Mutational analysis of a minibinder designed against allophycocyanin

The starting design is a 70-residue minibinder that lays two helices against a largely helical surface of a bacterial allophycocyanin. All structures and binding outcomes here are computed predictions, not experimental measurements.

Target sequence: MLKQLSSLTVEADGRYATDRELQFLKDYFTSVDQRISAYEKVRDAADTILAEMEAEKNVRNQTEKEKLFYIGSDDRSQTCLRDMRGILRCSAAAMLIDDLERMRQAVLLWYYTIVRAFGYEKDTEIMYRLLEKLVDKHLTEEEAELMKPILQLNYTILR

Starting design: SSKAIKEYAKQNKEFFKSIDKLIKRIRKMIKEADDEDEEKEILIELLNSLEKVKELAKEQYKEFVKDNLN

Modelled complex:
């Protein structure tokens, strides 16, 4: 999306739009209202979703020997949940503008180095997969399909 | 964190420049279109949606900056 927007603004300057340029705009227009709806729902539900994430993490940590987001006895889950809220909000924005590569380059590859530095690969995969499931509960099926590529990219990159 | 903040800011600046130019061009296309042209109504609806996308992206970026300056 962003690259196509930049090309349109340079190539279309001072002239009537070509059929190709109009087709690009029509294609984005097909989904834009659903993208707006999905974005607003994720924005408004973000704190609720993260509270659900924390609750599920706490239940798992009571029953599993390997505790999520621990380094020894040190519980780092609040930092990780704060980071997940930020990534969720950036993910919704990437979906809104249909630019997942920007999210990958600007956010996910950097956060990947953090996950590796702390050894959270397994923890991150579990929790970001759960995030997709919890986001889906707040969206229609069509809206969930729009969020799905970025939500799956999150745990694919960060695992 | 500072590196990610800088890169995200750069990408948002580029997006806002690009969408502003696109919005300006669509307004010009609407002005030049015949009132009976089917494409004129489609362009007006697209303009309204793009202005909403711009406002939502701006809102998210402002929250990102606020959350990451603390």
């Amino acid at each position: 999306m962003l690259k196509q927007l930049s090309s349109l603004t340079v190539e279309a300057d001072g002239r009537y739009a070509t059929d190709r340029e109009l087709q690009f705009l029509k294609d984005y227009f097909t989904s834009v209202d659903q993208r707006i709806s999905a974005y607003e729902k994720v924005r408004d539900a973000a704190d609720t979703i993260l509270a659900e994430m924390e609750a599920e993490k706490n239940v798992r940590n009571q029953t599993e020997k390997e505790k999520l987001f621990y380094i020894g006895s040190d519980d780092r889950s609040q930092t990780c949940l704060r980071d997940m809220r930020g990534i969720l909000r950036c993910s919704a924005a990437a979906m809104l503008i249909d630019d997942l590569e920007r999210m990958r380059q600007a956010v996910l590859l950097w956060y990947y180095t953090i996950v590796r530095a702390f050894g959270y690969e397994k923890d991150t995969e579990i929790m970001y997969r759960l995030l997709e499931k919890l986001v889906d509960k707040h969206l229609t099926e069509e809206e969930a399909e729009l969020m799905k590529p970025i939500l799956q990219l999150n745990y694919t990159i960060l695992r | 964190s500072s590196k990610a903040i800088k890169e995200y800011a750069k990408q948002n600046k580029e997006f806002f420049k690009s969408i502003d130019k696109l919005i300006k061009r669509i307004r010009k296309m609407i002005k030049e279109a015949d009132d009976e042209d089917e494409e004129k109504e489609i362009l007006i609806e697209l303009l309204n949606s793009l202005e909403k996308v711009k406002e939502l992206a701006k809102e998210q970026y402002k929250e990102f900056v606020k959350d990451n300056l603390n």

On the binder's first helix, Ala4 meets target Trp110, Tyr8 lies against Cys90, Ala106 and Val107, Phe15 against Leu2 and Ile97, and Leu22 against Leu5 and Leu25. On the second, Leu46, Val53 and Leu56 cover a hydrophobic stretch that includes target Phe29, Ile36, Tyr39 and Leu96, while Lys52 and Glu59 pair with target Glu40 and Arg43. Each design is compared with the running best, initially this one.

For predicted binding, S1Y/R25D is harmful. At the binder's tip, Tyr1 contacts target Ile114, whereas Ser1 touched Trp110. In the first helix, Arg25 hydrogen-bonded to the backbone of target Ala12 and Arg15, though close to the latter's positive charge; Asp25 only grazes Thr9. Binder Leu50, Leu56 and Phe64 also lose contacts. The two mutations cannot be judged separately, and neither is kept.

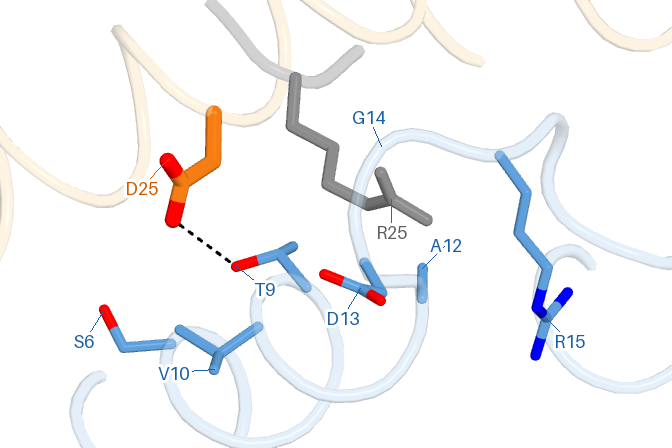
R25D near target Thr9, Ala12 and Arg15, with the old side chain in gray, the new one in orange and target residues in blue. Each close-up shows one of several predicted models, with close polar atoms joined by dashes; the text counts only contacts that most of the models share.

R25N/Q60N likely gives better binding in the model. Asn25 gives up the arginine's backbone hydrogen bonds but also its charge. In the second helix, Gln60 rested against target Tyr39 and Ala93; the shorter Asn60 does so too and adds hydrogen bonds to Tyr39 and the Arg89 backbone. These may help offset contacts lost by binder Leu56, Glu63 and Phe64, although this design cannot apportion the credit. It becomes the running best.

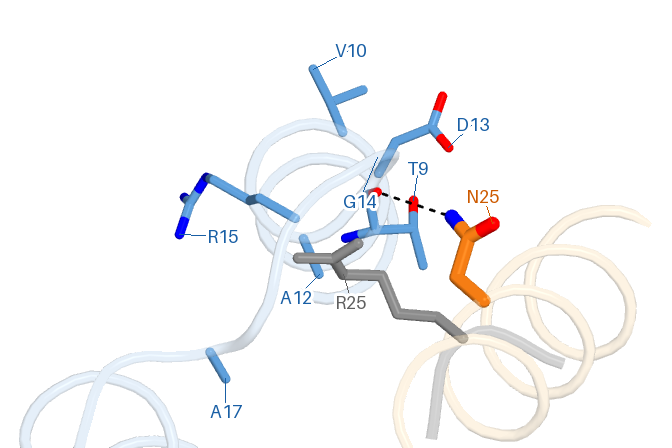
R25N near target Thr9, Val10, Ala12 and Arg15.

With F15N/A33L in place, the binder is predicted to bind far worse. Phe15, in the first helix, covered target Leu2 and Ile97, whereas Asn15 contacts Arg102 instead. Loop residue Ala33 hardly reached target Tyr16, and Leu33 finds no lasting partner. Removing an aromatic ring from a hydrophobic patch is the likelier cause, but neither mutation is tested alone.

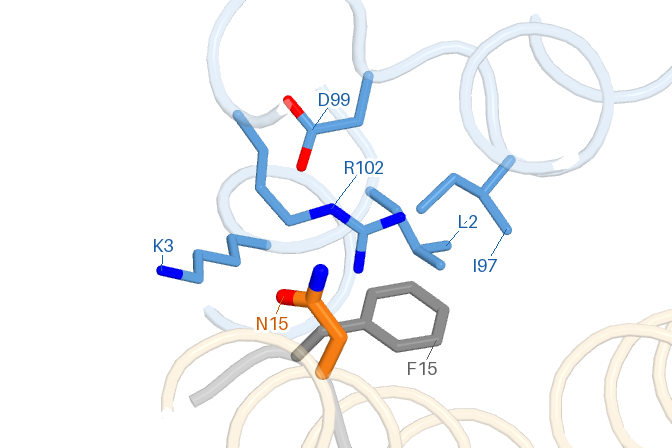
F15N beside target Leu2, Ile97 and Arg102.

The A4M variant is predicted to bind the target better. Near the start of the first helix, Ala4 reached only target Trp110, while Met4 also reaches Val107 and Tyr111. The long, flexible, nonpolar side chain appears to fill space that alanine left open. Binder Phe64 also regains target Cys90, and A4M joins the running best.

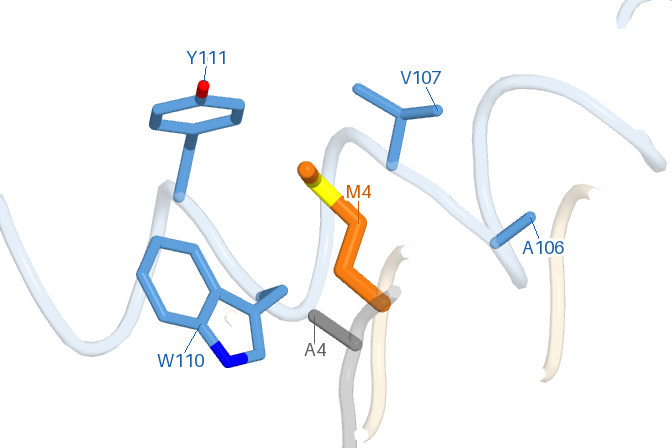
A4M among target Val107, Trp110 and Tyr111.

If N25R is introduced, the prediction is impaired binding. Asn25 only brushes target Thr9, and restoring arginine recovers the hydrogen bonds to the Ala12 and Arg15 backbone. It also puts a positive charge back beside target Arg15, and the repulsion may outweigh those bonds. This reversion isolates position 25, indicating that asparagine is preferred to arginine, so Asn25 stays.

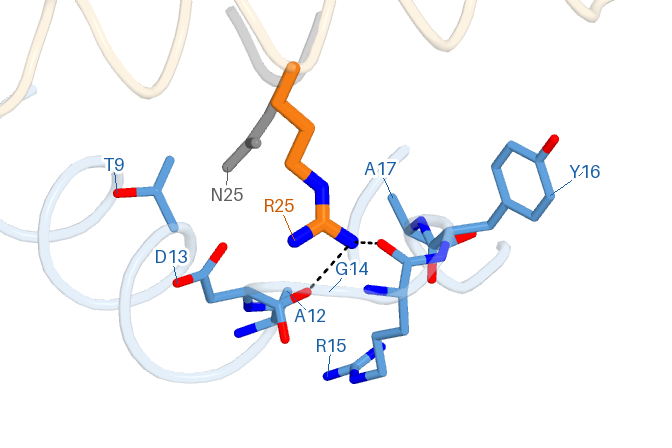
N25R near target Thr9, Ala12 and Arg15.

After L22F/D67M, the predicted affinity is lower. In the first helix, Phe22 keeps the leucine's contacts with target Leu5 and Thr9 and adds Leu25. At the end of the second, Met67 still touches target Arg89 but cannot form the salt bridge that Asp67 made. Either the lost charge pair or the bulkier ring could be responsible.

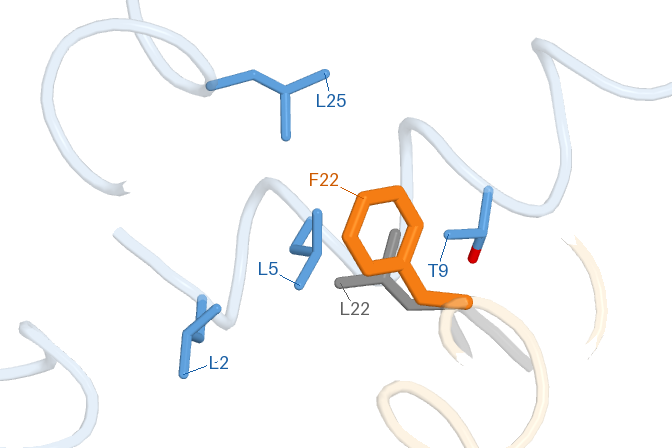
L22F beside target Leu5, Thr9 and Leu25.

N12R is detrimental to computed binding. Asn12, in the first helix, lightly touches target Arg102, while Arg12 makes only slight contact with Ala93. The binder shifts, and its Met4, Glu7 and Tyr8 lose target Val107, Ala106 and Cys90, respectively. A long cationic side chain near Arg102 may unseat this end of the helix.

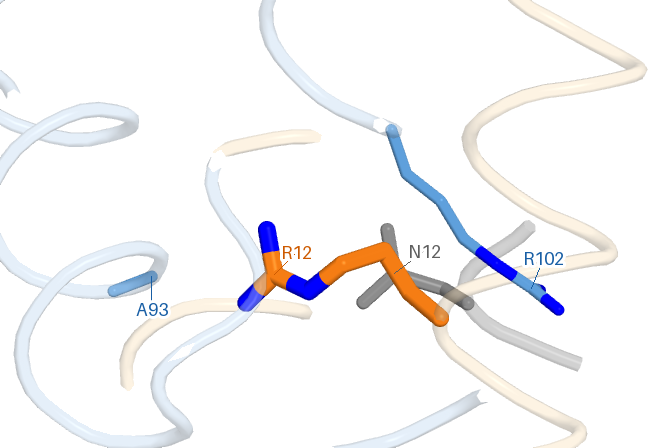
N12R near target Ala93 and Arg102.

For V53A, the likely result in the model is much worse binding. Val53, midway along the second helix, spans target Ile36 and Leu96, but alanine reaches only Ile36. Removing two methyl groups probably leaves a gap in the hydrophobic center of the interface.

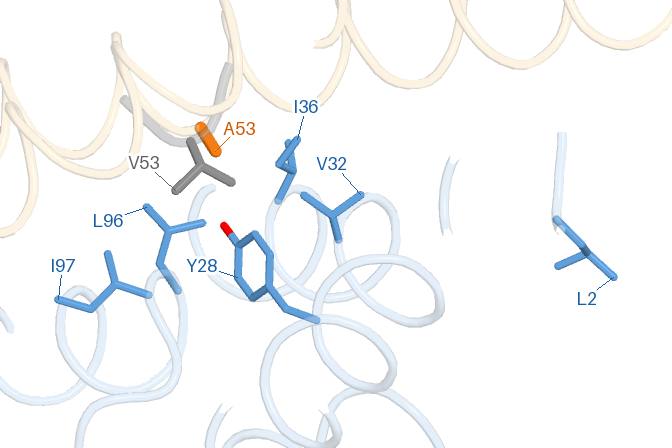
V53A between target Ile36 and Leu96.

With Q11W in place, the modelled binder plausibly binds worse. Gln11, in the first helix, lies against target Arg102. Tryptophan keeps that contact and adds Ala94 and Ile97, and binder Glu14 gains a salt bridge to Arg102. However, binder Tyr8 loses target Ala106 and Asn60 loses Ala93, suggesting that the large ring is accommodated at the expense of existing packing.

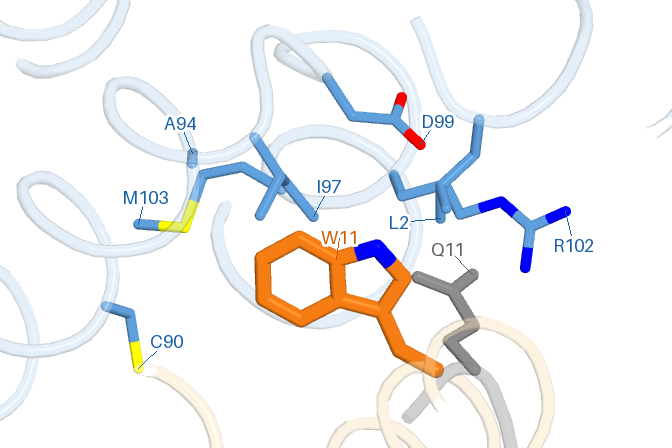
Q11W beside target Ala94, Ile97 and Arg102.

The I42L variant is predicted to bind about as well as the running best. Both isomers sit at the interface margin in the second helix and only skim target Phe29, so the different branching probably matters little. Ile42 is retained.

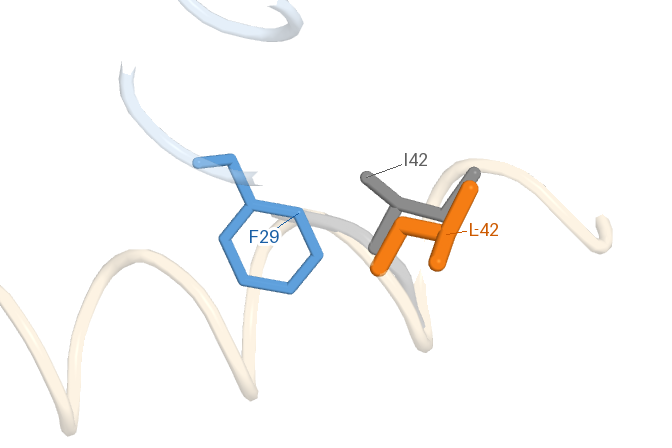
I42L near target Phe29.

If E39R is introduced, essentially no change in binding is expected. Neither glutamate nor arginine at this early position in the second helix holds a contact with the target, which is consistent with a charge reversal passing unnoticed. The mutation is not carried forward.

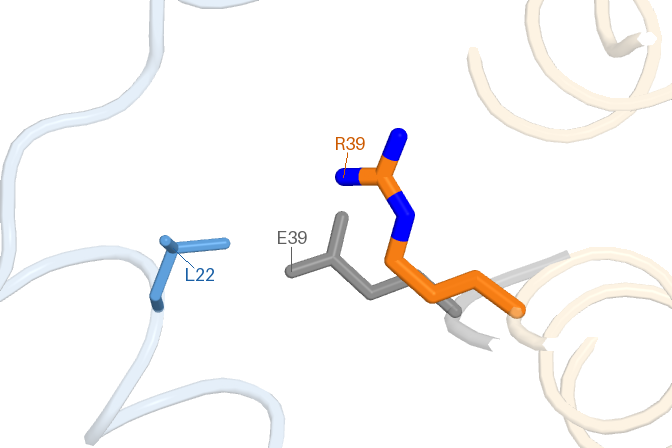
E39R, shown with target Leu22.

After K52S, the computed affinity is far lower. Lys52, in the second helix, lays its aliphatic stem on target Ile36 and forms a salt bridge with Glu40. Serine is too short to do either properly, retaining only a faint contact with Ile36. Binder Asn60 also loses target Ala93, and a new hydrogen bond from binder Ser18 to target Ser6 evidently does not compensate.

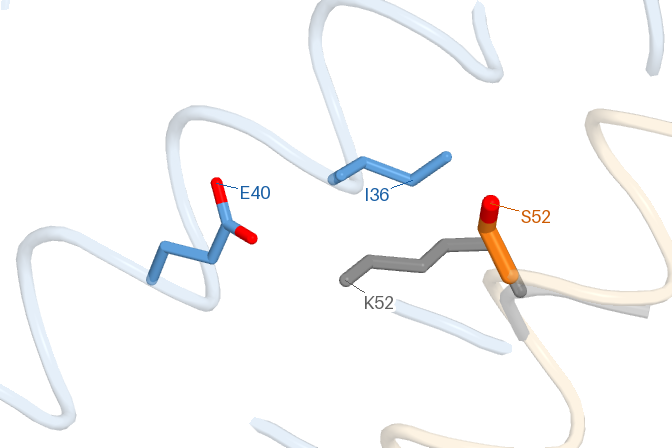
K52S beside target Ile36 and Glu40.

For predicted binding, V53W is severely harmful. Where valine nestled against target Ile36 and Leu96, tryptophan yields no reliable binding arrangement, so its contacts cannot be described. The indole is presumably too large. Together with V53A, this suggests a site with a narrow size tolerance.

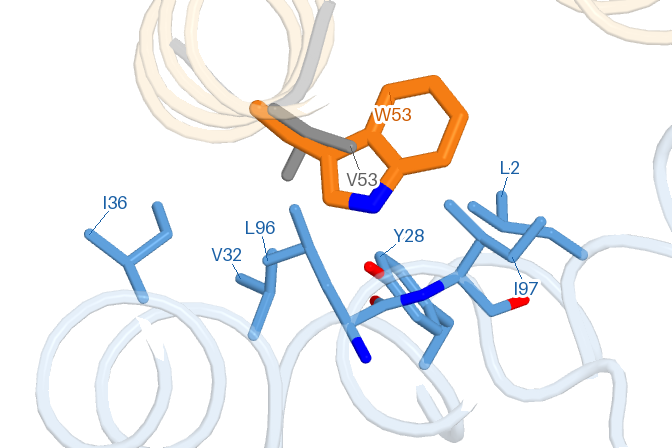
V53W laid onto the earlier design's pose, near target Ile36 and Leu96.

L22Y/N25R likely gives much worse binding in the model. Tyr22 keeps target Leu5 and exchanges Thr9 for Leu25. Arg25 replaces the asparagine's light contact with Thr9 by marginal ones with Ala12 and Gly14, without its earlier backbone hydrogen bonds. N25R is already unfavorable alone, and the larger loss here hints that tyrosine adds a cost. Neither aromatic residue at position 22, however, is tested by itself.

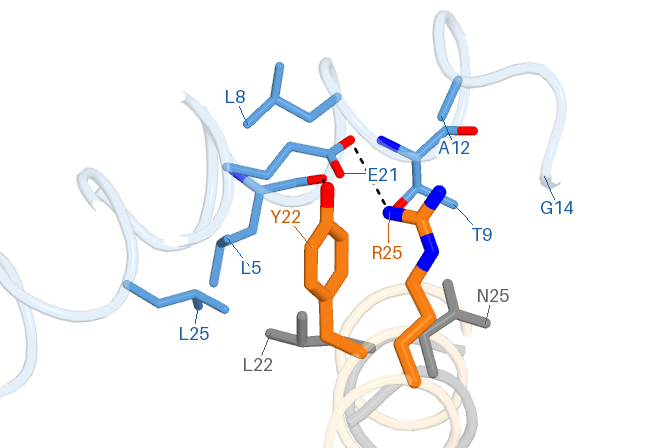
L22Y/N25R near target Leu5, Thr9, Ala12, Gly14 and Leu25.

With E45F/K52L in place, the binder is expected to bind far worse, and the model cannot place it with confidence. Both positions lie in the second helix. Glu45 has no persistent target contact in the running best, whereas Lys52 engages target Ile36 and Glu40. Leucine cannot form the salt bridge, a plausible cause, but Phe45 may also contribute.

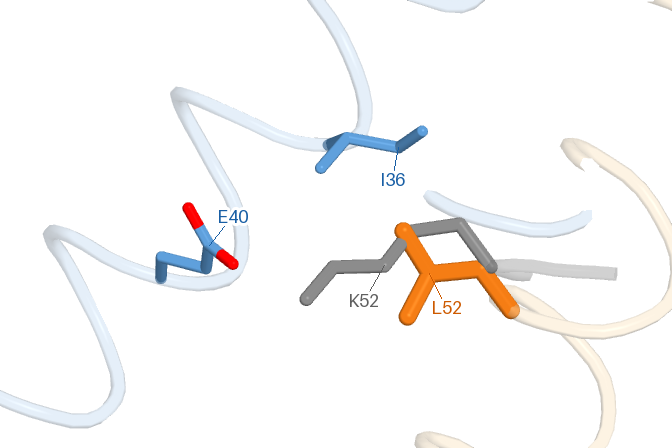
K52L, shown with target Ile36 and Glu40.

The K52M variant is predicted to bind much worse. Methionine approximates the lysine stem and preserves packing against target Ile36, but has no charge to pair with Glu40. New contacts from binder Ser18 and Lys21, including a salt bridge from the latter to target Asp13, do not rescue it. Every replacement tried at position 52 removes the positive charge, and this one points most clearly to the Glu40 salt bridge as the important feature.

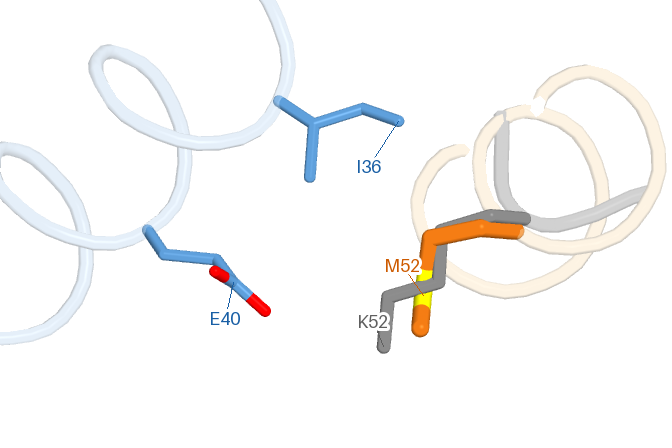
K52M beside target Ile36 and Glu40.

If L46Q is introduced, the prediction is improved binding. In the second helix, glutamine lies against target Phe29 just as leucine did, so the local contact does not explain the gain. Elsewhere, binder Leu22 picks up target Leu25, Leu50 picks up Phe29, and Leu56 picks up Leu96. The polar side chain may let the helices settle more closely onto the target. L46Q is kept.

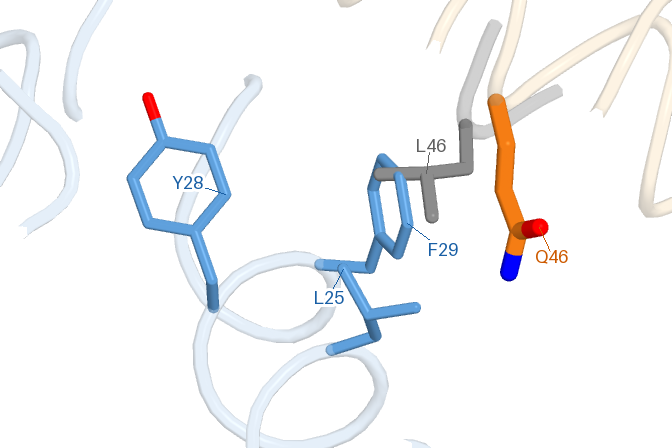
L46Q beside target Leu25, Tyr28 and Phe29.

The best design overall is A4M/R25N/L46Q/Q60N. It is predicted to bind far better than the starting design, with a confidently modelled interface.

Final design: SSKMIKEYAKQNKEFFKSIDKLIKNIRKMIKEADDEDEEKEILIEQLNSLEKVKELAKENYKEFVKDNLN

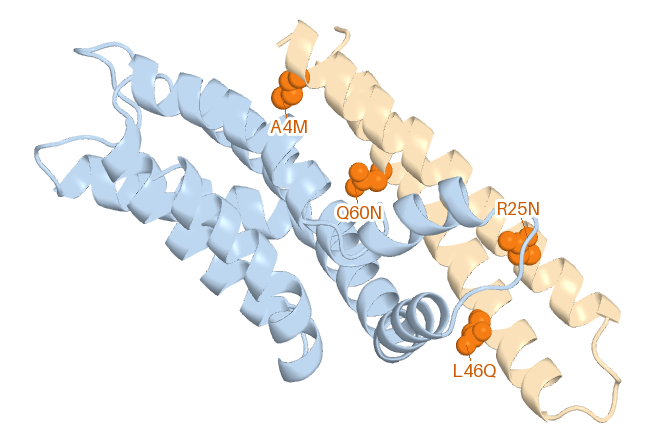
The whole final complex, with the target in pale blue, the binder in pale orange and side chains that differ from the start as orange spheres.

Against this target, the predictions favor closely fitted hydrophobic packing supported by specific polar contacts. The second helix depends most clearly on a valine-sized residue at position 53, against target Ile36 and Leu96, and on a long, positive side chain at 52, paired with target Glu40. Glutamine is preferred to leucine at 46. Asn60, hydrogen-bonded to target Tyr39 and the Arg89 backbone, and Asp67, paired with Arg89, belong to the best design, though neither is tested alone. The first helix benefits from a long nonpolar residue at 4, reaching target Val107, Trp110 and Tyr111, and probably needs Phe15 over Leu2 and Ile97. Leucine remains the best-supported choice at 22.

The predictions disfavor arginine at binder positions 12 and 25, both near target arginines, tryptophan at 11 or 53, alanine at 53, and loss of the charge at 52. The peripheral mutations at 39 and 42 make little difference, and added contacts alone do not ensure better predicted binding.